Biochemist: The target is a bacterial nucleotidyltransferase: MDQESVRDIVRRFARALRDRGIEPERMVLYGSQARGDATEASDIDVLVVSPGFAGKSYWERIDVLSEAIYAVYAPLEAVAMTPEEWRTNDSLLGDCIREGETVLEV

The starting antibody Fv, numbered sequentially along each chain, is: VH: EVQLVESGAEVKKPGASVKVSCKASGYNFTYSGITWVRQAPGQGLEWMGWIRTGIGDTNYAQRLQGRVTMTTDTSTSTAYMELRSLRSDDTAVYYCARARLLSISGRQTQFDPWGQGTLVTVSS VL: DIQMTQSPSSLSASVGDRVTITCRASQSISNYLNWYQQKPGKAPKLLISAASHLRSGVPSRFSGSGSGTDFTLTISSLQPDDFATYYCQQSFSAPVTFGQGTKLEIK

A model of the two together, with the target as the first chain:
């Protein structure tokens, strides 16, 4: 899958999130797609940062992500954070995402 | 209410095949995957594989490669698991479960809810 | 493949006891660990995801903790409804693997 197709999927995912009341503030592509070593069997790894996740439990975020991912019929693997959670994240996953490519930012 | 309803119990001879169905309701079938897990009498849970219902790709447990096929019919919201060349040690309860957040890597995937289970008995 | 080892394999306990079940992964799986409860003749039921997040409708006496390789499921005050077999399952990567199970019996 080429980079233009991946970006189209991410744009459609952003729209699916908006349709479900989540306005993305930042979206970061990471993992094999961001490194440029993805295959046709690779997931599209994306972080979604939105204040709309504030006050949502782990399970509520899973519900929203699940519905939005499948609305675009693509192999997305998404992580949801608030802006505060993103700014304060100090995990190995967070380090991996910081090396990724920001594909949406407001 | 999200429900998965499996087909009825089966009795088979060694060498035969079995095809178990799993009908989903209460959610958009293409928004999830279906995993299959079996449990031999008195034993633990053994993952058999999964299918991403919207995309149709599969991942099978290595021990079952070549003997198992998982399919879906999105028009009836039904998943199928076929196990061929049955042996007596394939006697088990076969569960389907909705696999949420199913990705190629399997990371974050959760199984909820589960079907009621289908007993498959393989005996001579 | 990531092997999941539960301890103990079986446990006898009384109503009101504090019960702890452990699960060890053969490699780090971060917090990608689910817990299931299974009663005799019934399908498994998801209790906990991501090591510590209780599924809606699961009693608050259940809790999960851990990260990396070592995880625990705790029942703070055992009730009659809690006698079951408990399984951990790593959700870090395919192939999916379960612990061998812990059977919790009434003493």
């Amino acid at each position: 899958m080429d980079q233009e197709s991946v970006r189209d999927i991410v744009r459609r995912f952003a729209r699916a999130l908006r349709d479900r009341g989540i306005e993305p503030e930042r979206m970061v592509l990471y993992g094999s797609q961001a490194r440029g070593d993805a295959t046709e069997a690779s997931d599209i790894d994306v972080l979604v940062v939105s204040p709309g996740f504030a006050g949502k439990s782990y399970w509520e975020r899973i519900d929203v992500l699940s519905e939005a991912i499948y609305a675009v019929y693509a192999p997305l693997e998404a992580v949801a954070m608030t802006p505060e959670e993103w700014r304060t994240n100090d995990s190995l996953l967070g380090d991996c995402i910081r090396e990724g490519e920001t594909v949406l930012e407001v | 209410e999200v429900q998965l309803v499996e087909s009825g119990a089966e009795v088979k001879k060694p060498g035969a095949s079995v095809k178990v169905s799993c009908k989903a309701s209460g959610y958009n079938f293409t928004y999830s995957g279906i995993t299959w897990v079996r449990q031999a009498p008195g034993q633990g849970l053994e993952w058999m594989g999964w299918i991403r219902t919207g995309i149709g790709d599969t991942n099978y447990a290595q021990r079952l490669q070549g003997r198992v096929t998982m399919t879906t019919d999105t028009s009836t919201s039904t998943a199928y698991m076929e196990l061929r060349s049955l042996r007596s040690d394939d006697t088990a309860v076969y569960y389907c479960a909705r696999a949420r957040l199913l990705s190629i890597s399997g990371r974050q995937t959760q199984f909820d809810p589960w079907g009621q289970g289908t007993l498959v008995t393989v005996s001579s | 493949d990531i092997q999941m080892t539960q301890s103990p394999s079986s446990l006898s306990a009384s109503v009101g006891d504090r019960v702890t079940i452990t699960c060890r992964a053969s490699q780090s799986i971060s917090n990608y660990l689910n817990w299931y409860q299974q009663k005799p003749g019934k399908a498994p039921k998801l209790l906990i995801s991501a090591a510590s997040h209780l599924r809606s409708g699961v009693p608050s006496r259940f809790s999960g903790s851990g990260s990396g390789t070592d995880f625990t499921l705790t029942i703070s005050s055992l009730q009659p409804d809690d006698f079951a077999t408990y399984y951990c399952q790593q959700s870090f990567s395919a192939p999916v693997t379960f612990g061998q199970g812990t059977k919790l019996e009434i003493k």

Where do they meet?

Structural biologist: Mainly along the target's Y58–V72 helix, the following loop and strand, and D43. All structures and binding outcomes here are computed, not measured.

Biochemist: Heavy-chain R52 and I55 graze target P75 and A74; light-chain S49 rests against Y58 and W59. Tighter or looser after R52K, I55Y and S49N?

Structural biologist: Tighter, as predicted, making this the parent sequence. Heavy-chain K52 and Y55 meet target Y73, and Y55 also stacks against Y70 and hydrogen-bonds to the Y70 and A71 backbone. Light-chain N49 hydrogen-bonds to Y58. Longer reach at 55 and 49 may help, though credit is shared.

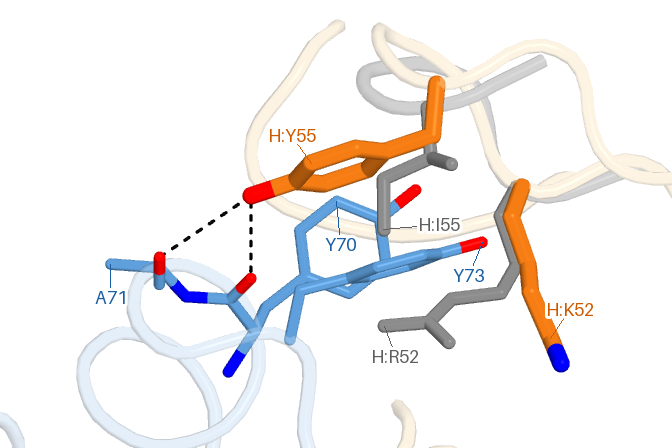
Heavy-chain I55Y and R52K near target Y70, A71 and Y73, with old side chains gray, new ones orange and the target blue. Only one of the repeated predictions is pictured each time, with dashes for its possible hydrogen bonds; some don't hold up in repeat predictions, and the text doesn't count them.

Biochemist: Say we engineer heavy-chain G33R, L102A and R107Q. L102 contacts target I62 and S66; G33 brushes Y70, and R107 brushes D43 and E77. Gain or loss?

Structural biologist: A large predicted loss, with no reliable docking. Arginine may crowd the glycine's space while alanine leaves a gap.

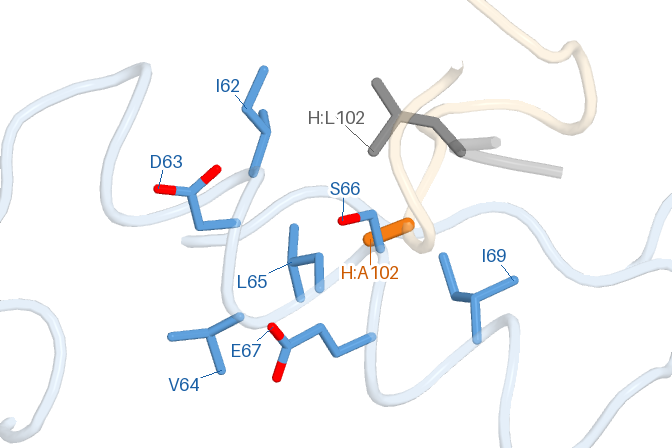
Heavy-chain L102A overlaid on the parent pose, near target I62 and S66.

Biochemist: Heavy-chain Y55 holds target Y70, A71 and Y73, and L102 touches I62 and S66; light-chain R55 contacts W59. How is binding after heavy-chain Y55R and L102M with light-chain R55Q?

Structural biologist: Probably weaker, by the model. Heavy-chain M102 adds target L65 and light-chain Q55 keeps W59, but heavy-chain R55 lacks tyrosine's backbone hydrogen bonds, a plausible cost.

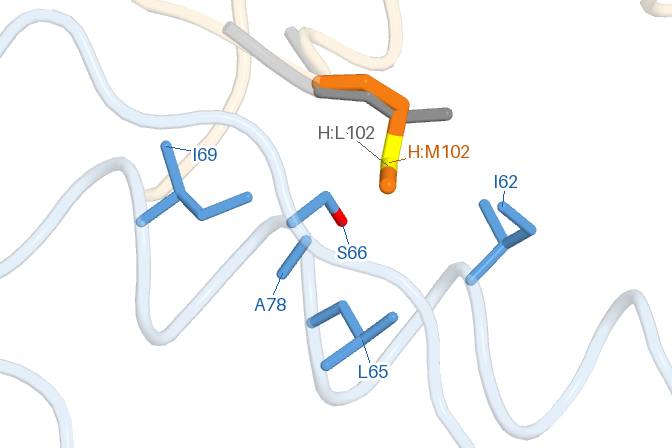
Heavy-chain L102M near target I62, L65 and S66.

Biochemist: Heavy-chain R100 forms a salt bridge with target D63, while L101 and Y55 touch Y70. True or false: Y55L, R100Y and L101Y strengthen binding.

Structural biologist: False; predicted binding is far weaker, with no dependable pose. Losing both R100's charge and Y55's hydroxyl could explain it.

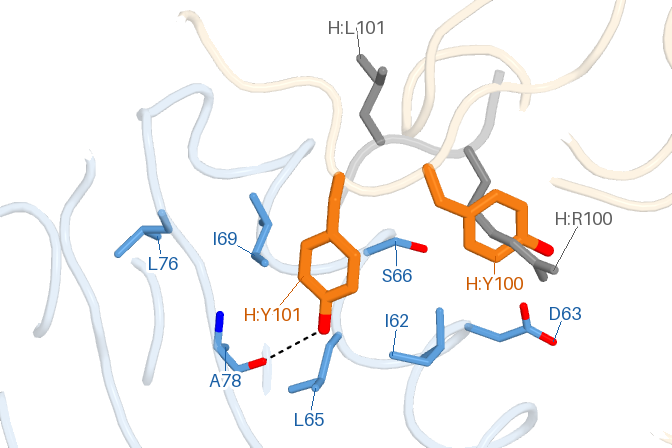
Heavy-chain R100Y and L101Y near target I62, D63 and S66.

Biochemist: Heavy-chain Y31 touches target E67, T53's backbone bonds to Y70, and light-chain N49 bonds to Y58. Would dropping the Y31E, T53D, N49E mutant mean missing a better binder?

Structural biologist: No; expected binding falls sharply, and the pose is unresolved. Three new carboxylates may be repelled by this acidic helix.

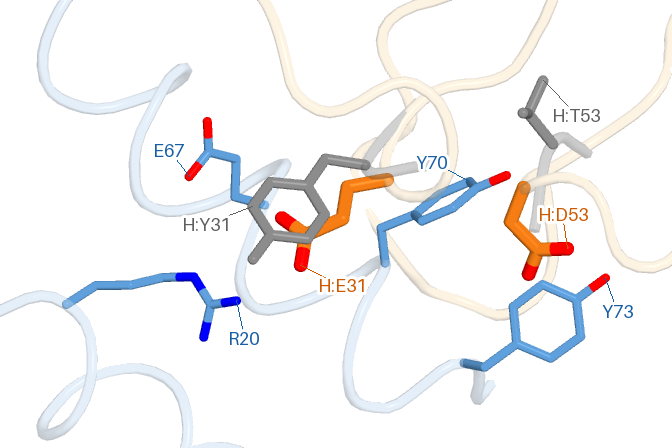
Heavy-chain Y31E and T53D overlaid on the parent pose, near target E67 and Y70.

Biochemist: Heavy-chain Y31 contacts target E67, and I104 contacts Y70, Y73 and A74; light-chain R55 meets W59. Tighter or looser after Y31E, I104Y and R55L?

Structural biologist: Much looser, the model says. Heavy-chain E31 pairs with target R20 but sits near like-charged E67, possibly a poor trade. Heavy-chain Y104 exchanges Y70 for P75; light-chain L55 keeps W59.

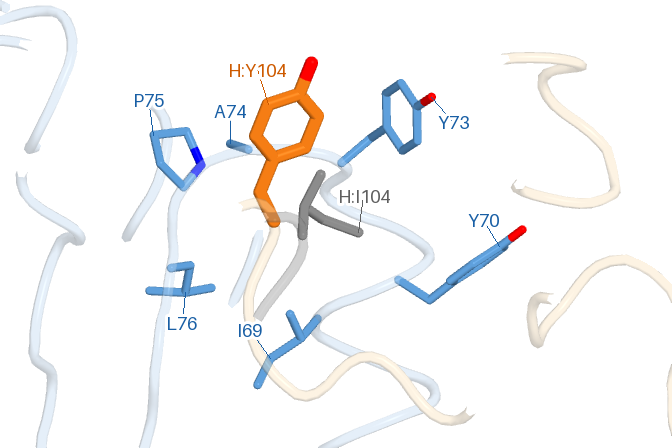
Heavy-chain I104Y near target Y73, A74 and P75.

Biochemist: Say we make heavy-chain Y31L, T53P and Y55D, where Y31 touches target E67 and the others hydrogen-bond to Y70. Gain or loss?

Structural biologist: A steep computed loss, without a trustworthy pose. Proline has no backbone NH and may distort the loop; aspartate lacks tyrosine's ring and reach.

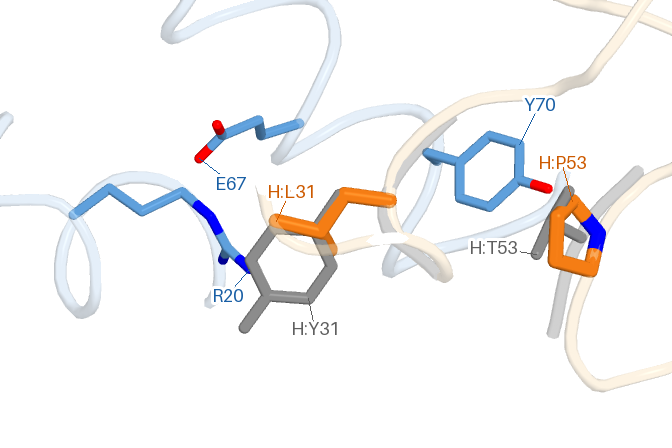
Heavy-chain Y31L and T53P overlaid on the parent pose, near target E67 and Y70.

Biochemist: Heavy-chain R100 pairs with target D63, and L101 and I104 lean on Y70. How is binding after R100S, L101Q and I104V?

Structural biologist: Probably far worse; the prediction settles on no pose. Again R100's charge goes, here with some hydrophobic surface, and either could matter.

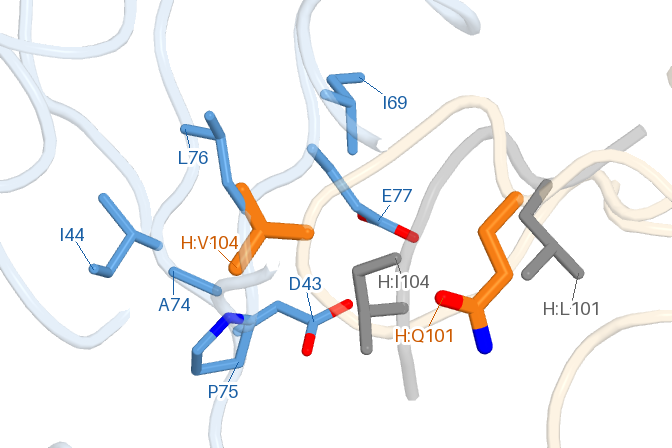
Heavy-chain I104V and L101Q overlaid on the parent pose, near target I69, A74 and P75.

Biochemist: Heavy-chain S103 hydrogen-bonds to target D43; light-chain Y32 bonds to E77, and A50 skims Y58. True or false: S103R, Y32K and A50S strengthen binding.

Structural biologist: False; modelled binding weakens. Heavy-chain R103 gains salt bridges to target D43 and E77, but light-chain K32 finds no stable partner and S50 still only skims. Heavy-chain S105 also loses its D43 bond, perhaps helping cancel the gain.

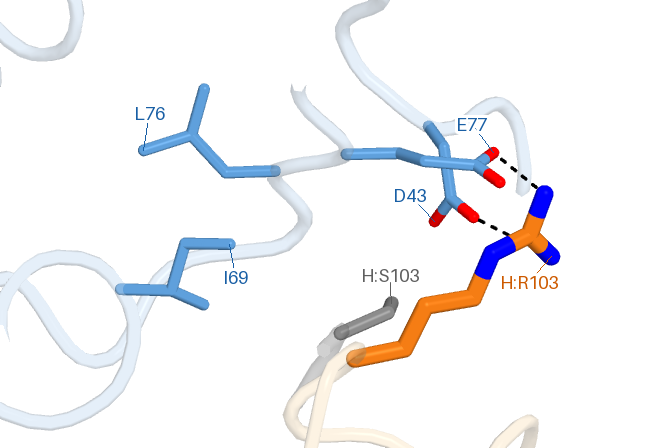
Heavy-chain S103R near target D43 and E77.

Biochemist: Heavy-chain I104 contacts target Y70, Y73 and A74, and Q110 grazes W59 and I62; light-chain H53 touches Y58. Would dropping I104L, Q110W and H53Y mean missing a better binder?

Structural biologist: Yes, keep them; predicted binding improves, giving a new parent sequence. Heavy-chain W110 lies against target W59 and I62, plausibly covering that hydrophobic patch better. Heavy-chain L104 retains Y73 and A74, light-chain Y53 retains Y58, and heavy-chain R100 adds a salt bridge to E67.

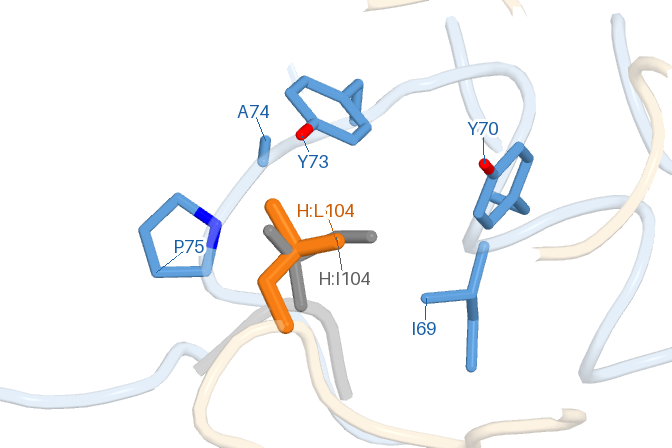
Heavy-chain I104L near target Y73 and A74.

Biochemist: Around target Y70, heavy-chain T30 barely reaches, K52 makes contact and T53's backbone hydrogen-bonds. Tighter or looser after T30Y, K52M and T53Q?

Structural biologist: Far looser, as computed. Heavy-chain Y30 adds little, Q53 keeps the bond, and M52 gains one to target Y70 but leaves Y73. These contacts hardly explain such a drop.

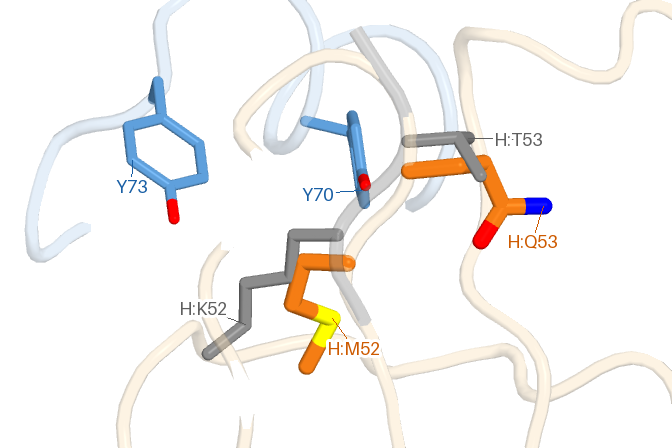
Heavy-chain K52M and T53Q near target Y70 and Y73.

Biochemist: Heavy-chain Y55 bonds to target Y70 and A71, and L104 contacts Y73 and A74; light-chain N49 bonds to Y58. Say we try heavy-chain Y55R and L104I with light-chain N49S. Gain or loss?

Structural biologist: A large predicted loss. Heavy-chain R55 keeps target A71 but releases Y70, and light-chain S49 releases Y58. Those losses probably outweigh heavy-chain I104 reaching P75.

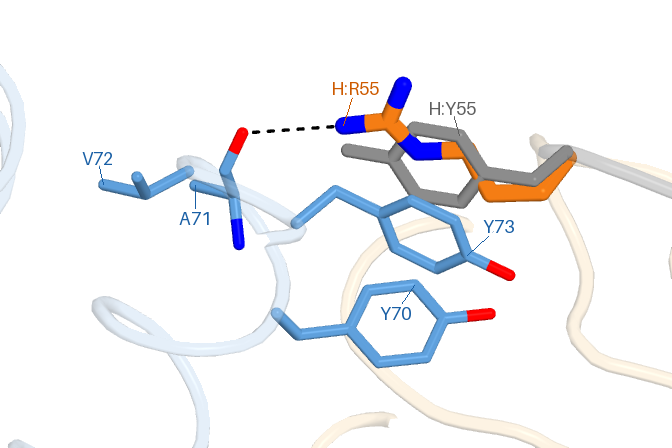
Heavy-chain Y55R near target Y70, A71 and Y73.

Biochemist: Heavy-chain D57 hydrogen-bonds to target Y73; light-chain Y53 and R55 touch Y58 and W59. How is binding after D57Q, Y53S and R55N?

Structural biologist: Probably weaker, by prediction. Those contacts all survive, though the smaller light-chain residues may bury less aromatic surface. Heavy-chain R100 also loses target E67.

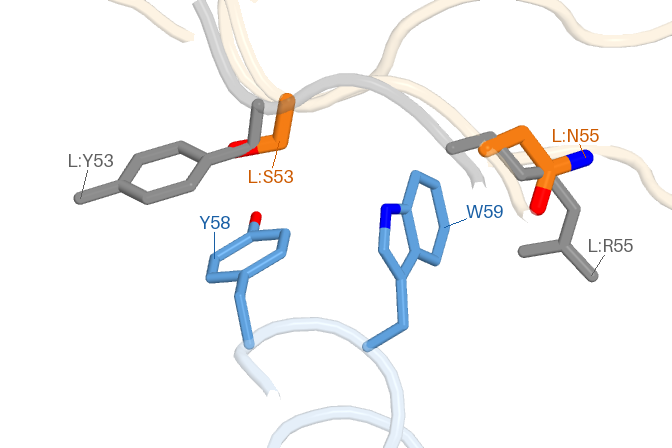
Light-chain Y53S and R55N near target Y58 and W59.

Biochemist: Heavy-chain Y31 touches target E67, K52 touches Y70 and Y73, and L101 contacts Y70 with a backbone bond to S66. True or false: Y31M, K52Y and L101Y strengthen binding.

Structural biologist: True in the model, so this becomes the parent sequence. Heavy-chain M31 makes only glancing contacts and Y52 keeps target Y73. Heavy-chain Y101 spans I62, S66, I69 and E77 and hydrogen-bonds to A78's backbone, apparently linking helix and strand. Its earlier poor showing may reflect the accompanying substitutions.

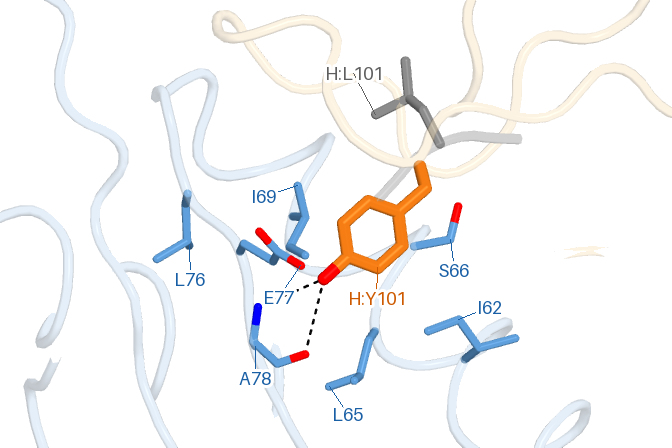
Heavy-chain L101Y near target I62, S66, I69, E77 and A78.

Biochemist: Heavy-chain Y52 contacts target Y73; light-chain N49 bonds to Y58, and R55 touches W59. Would dropping Y52R, N49S and R55N mean missing a better binder?

Structural biologist: No; expected binding declines steeply. Heavy-chain R52 adds target Y70 and light-chain N55 keeps W59, but light-chain S49 lacks the Y58 bond and heavy-chain Y101 stops packing against I62 and S66. Both losses may contribute.

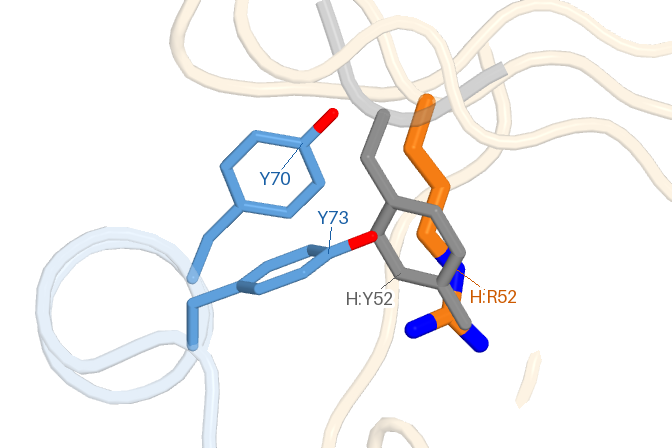
Heavy-chain Y52R near target Y70 and Y73.

Biochemist: Heavy-chain Y55 and L104 hydrogen-bond to the target backbone, at Y70 and A71 and at A74 respectively; light-chain R55 touches W59. Tighter or looser after heavy-chain Y55F and L104F with light-chain R55L?

Structural biologist: Much looser, as predicted. All three keep their packing, but those hydrogen bonds vanish, suggesting that hydrophobic contact alone is insufficient.

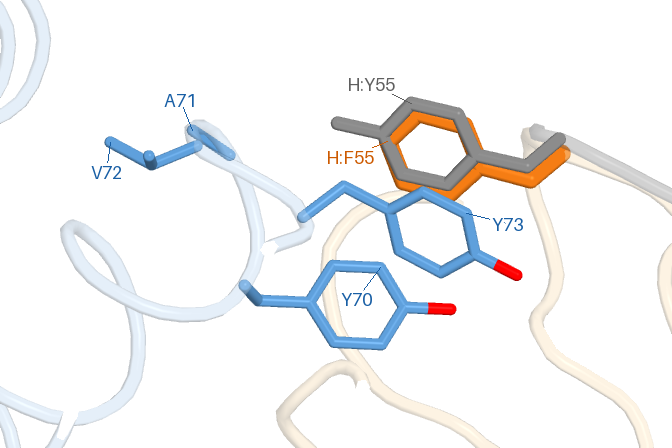
Heavy-chain Y55F near target Y70, A71 and Y73.

Biochemist: Which design is best overall?

Structural biologist: The one carrying heavy-chain Y31M, R52Y, I55Y, L101Y, I104L and Q110W with light-chain S49N and H53Y. Its interface is confidently modelled, and it is predicted to bind far better than the start: VH: EVQLVESGAEVKKPGASVKVSCKASGYNFTMSGITWVRQAPGQGLEWMGWIYTGYGDTNYAQRLQGRVTMTTDTSTSTAYMELRSLRSDDTAVYYCARARYLSLSGRQTWFDPWGQGTLVTVSS VL: DIQMTQSPSSLSASVGDRVTITCRASQSISNYLNWYQQKPGKAPKLLINAASYLRSGVPSRFSGSGSGTDFTLTISSLQPDDFATYYCQQSFSAPVTFGQGTKLEIK

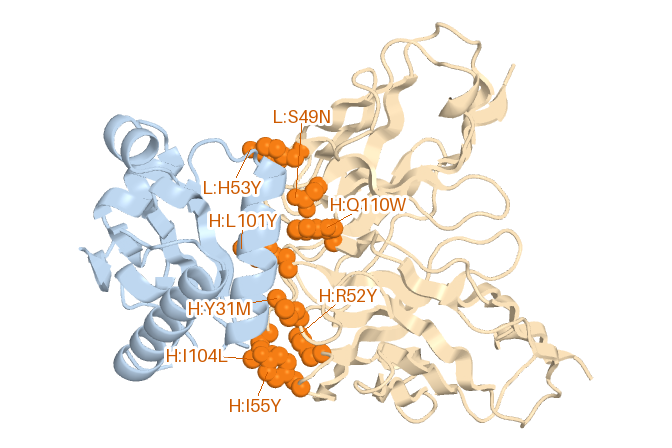
The final complex, with the target pale blue, the binder pale orange and changed side chains as orange spheres.

Biochemist: So what does this target want?

Structural biologist: The predictions favor covering its aromatic residues while supplying hydrogen bonds. On the heavy chain, that means tyrosines at 52 and 55 against target Y73, with Y55 and T53 bonding to Y70; R100 opposite D63; Y101 between helix and strand; L104 along Y73–P75; and W110 over W59 and I62. On the light chain, N49, Y53 and R55 cover target Y58 and W59.

They disfavor adding acids near the acidic helix, or replacing heavy-chain T53, Y55 or R100 or light-chain N49 or R55. Every mutant combines three substitutions, so each single-position preference remains an inference.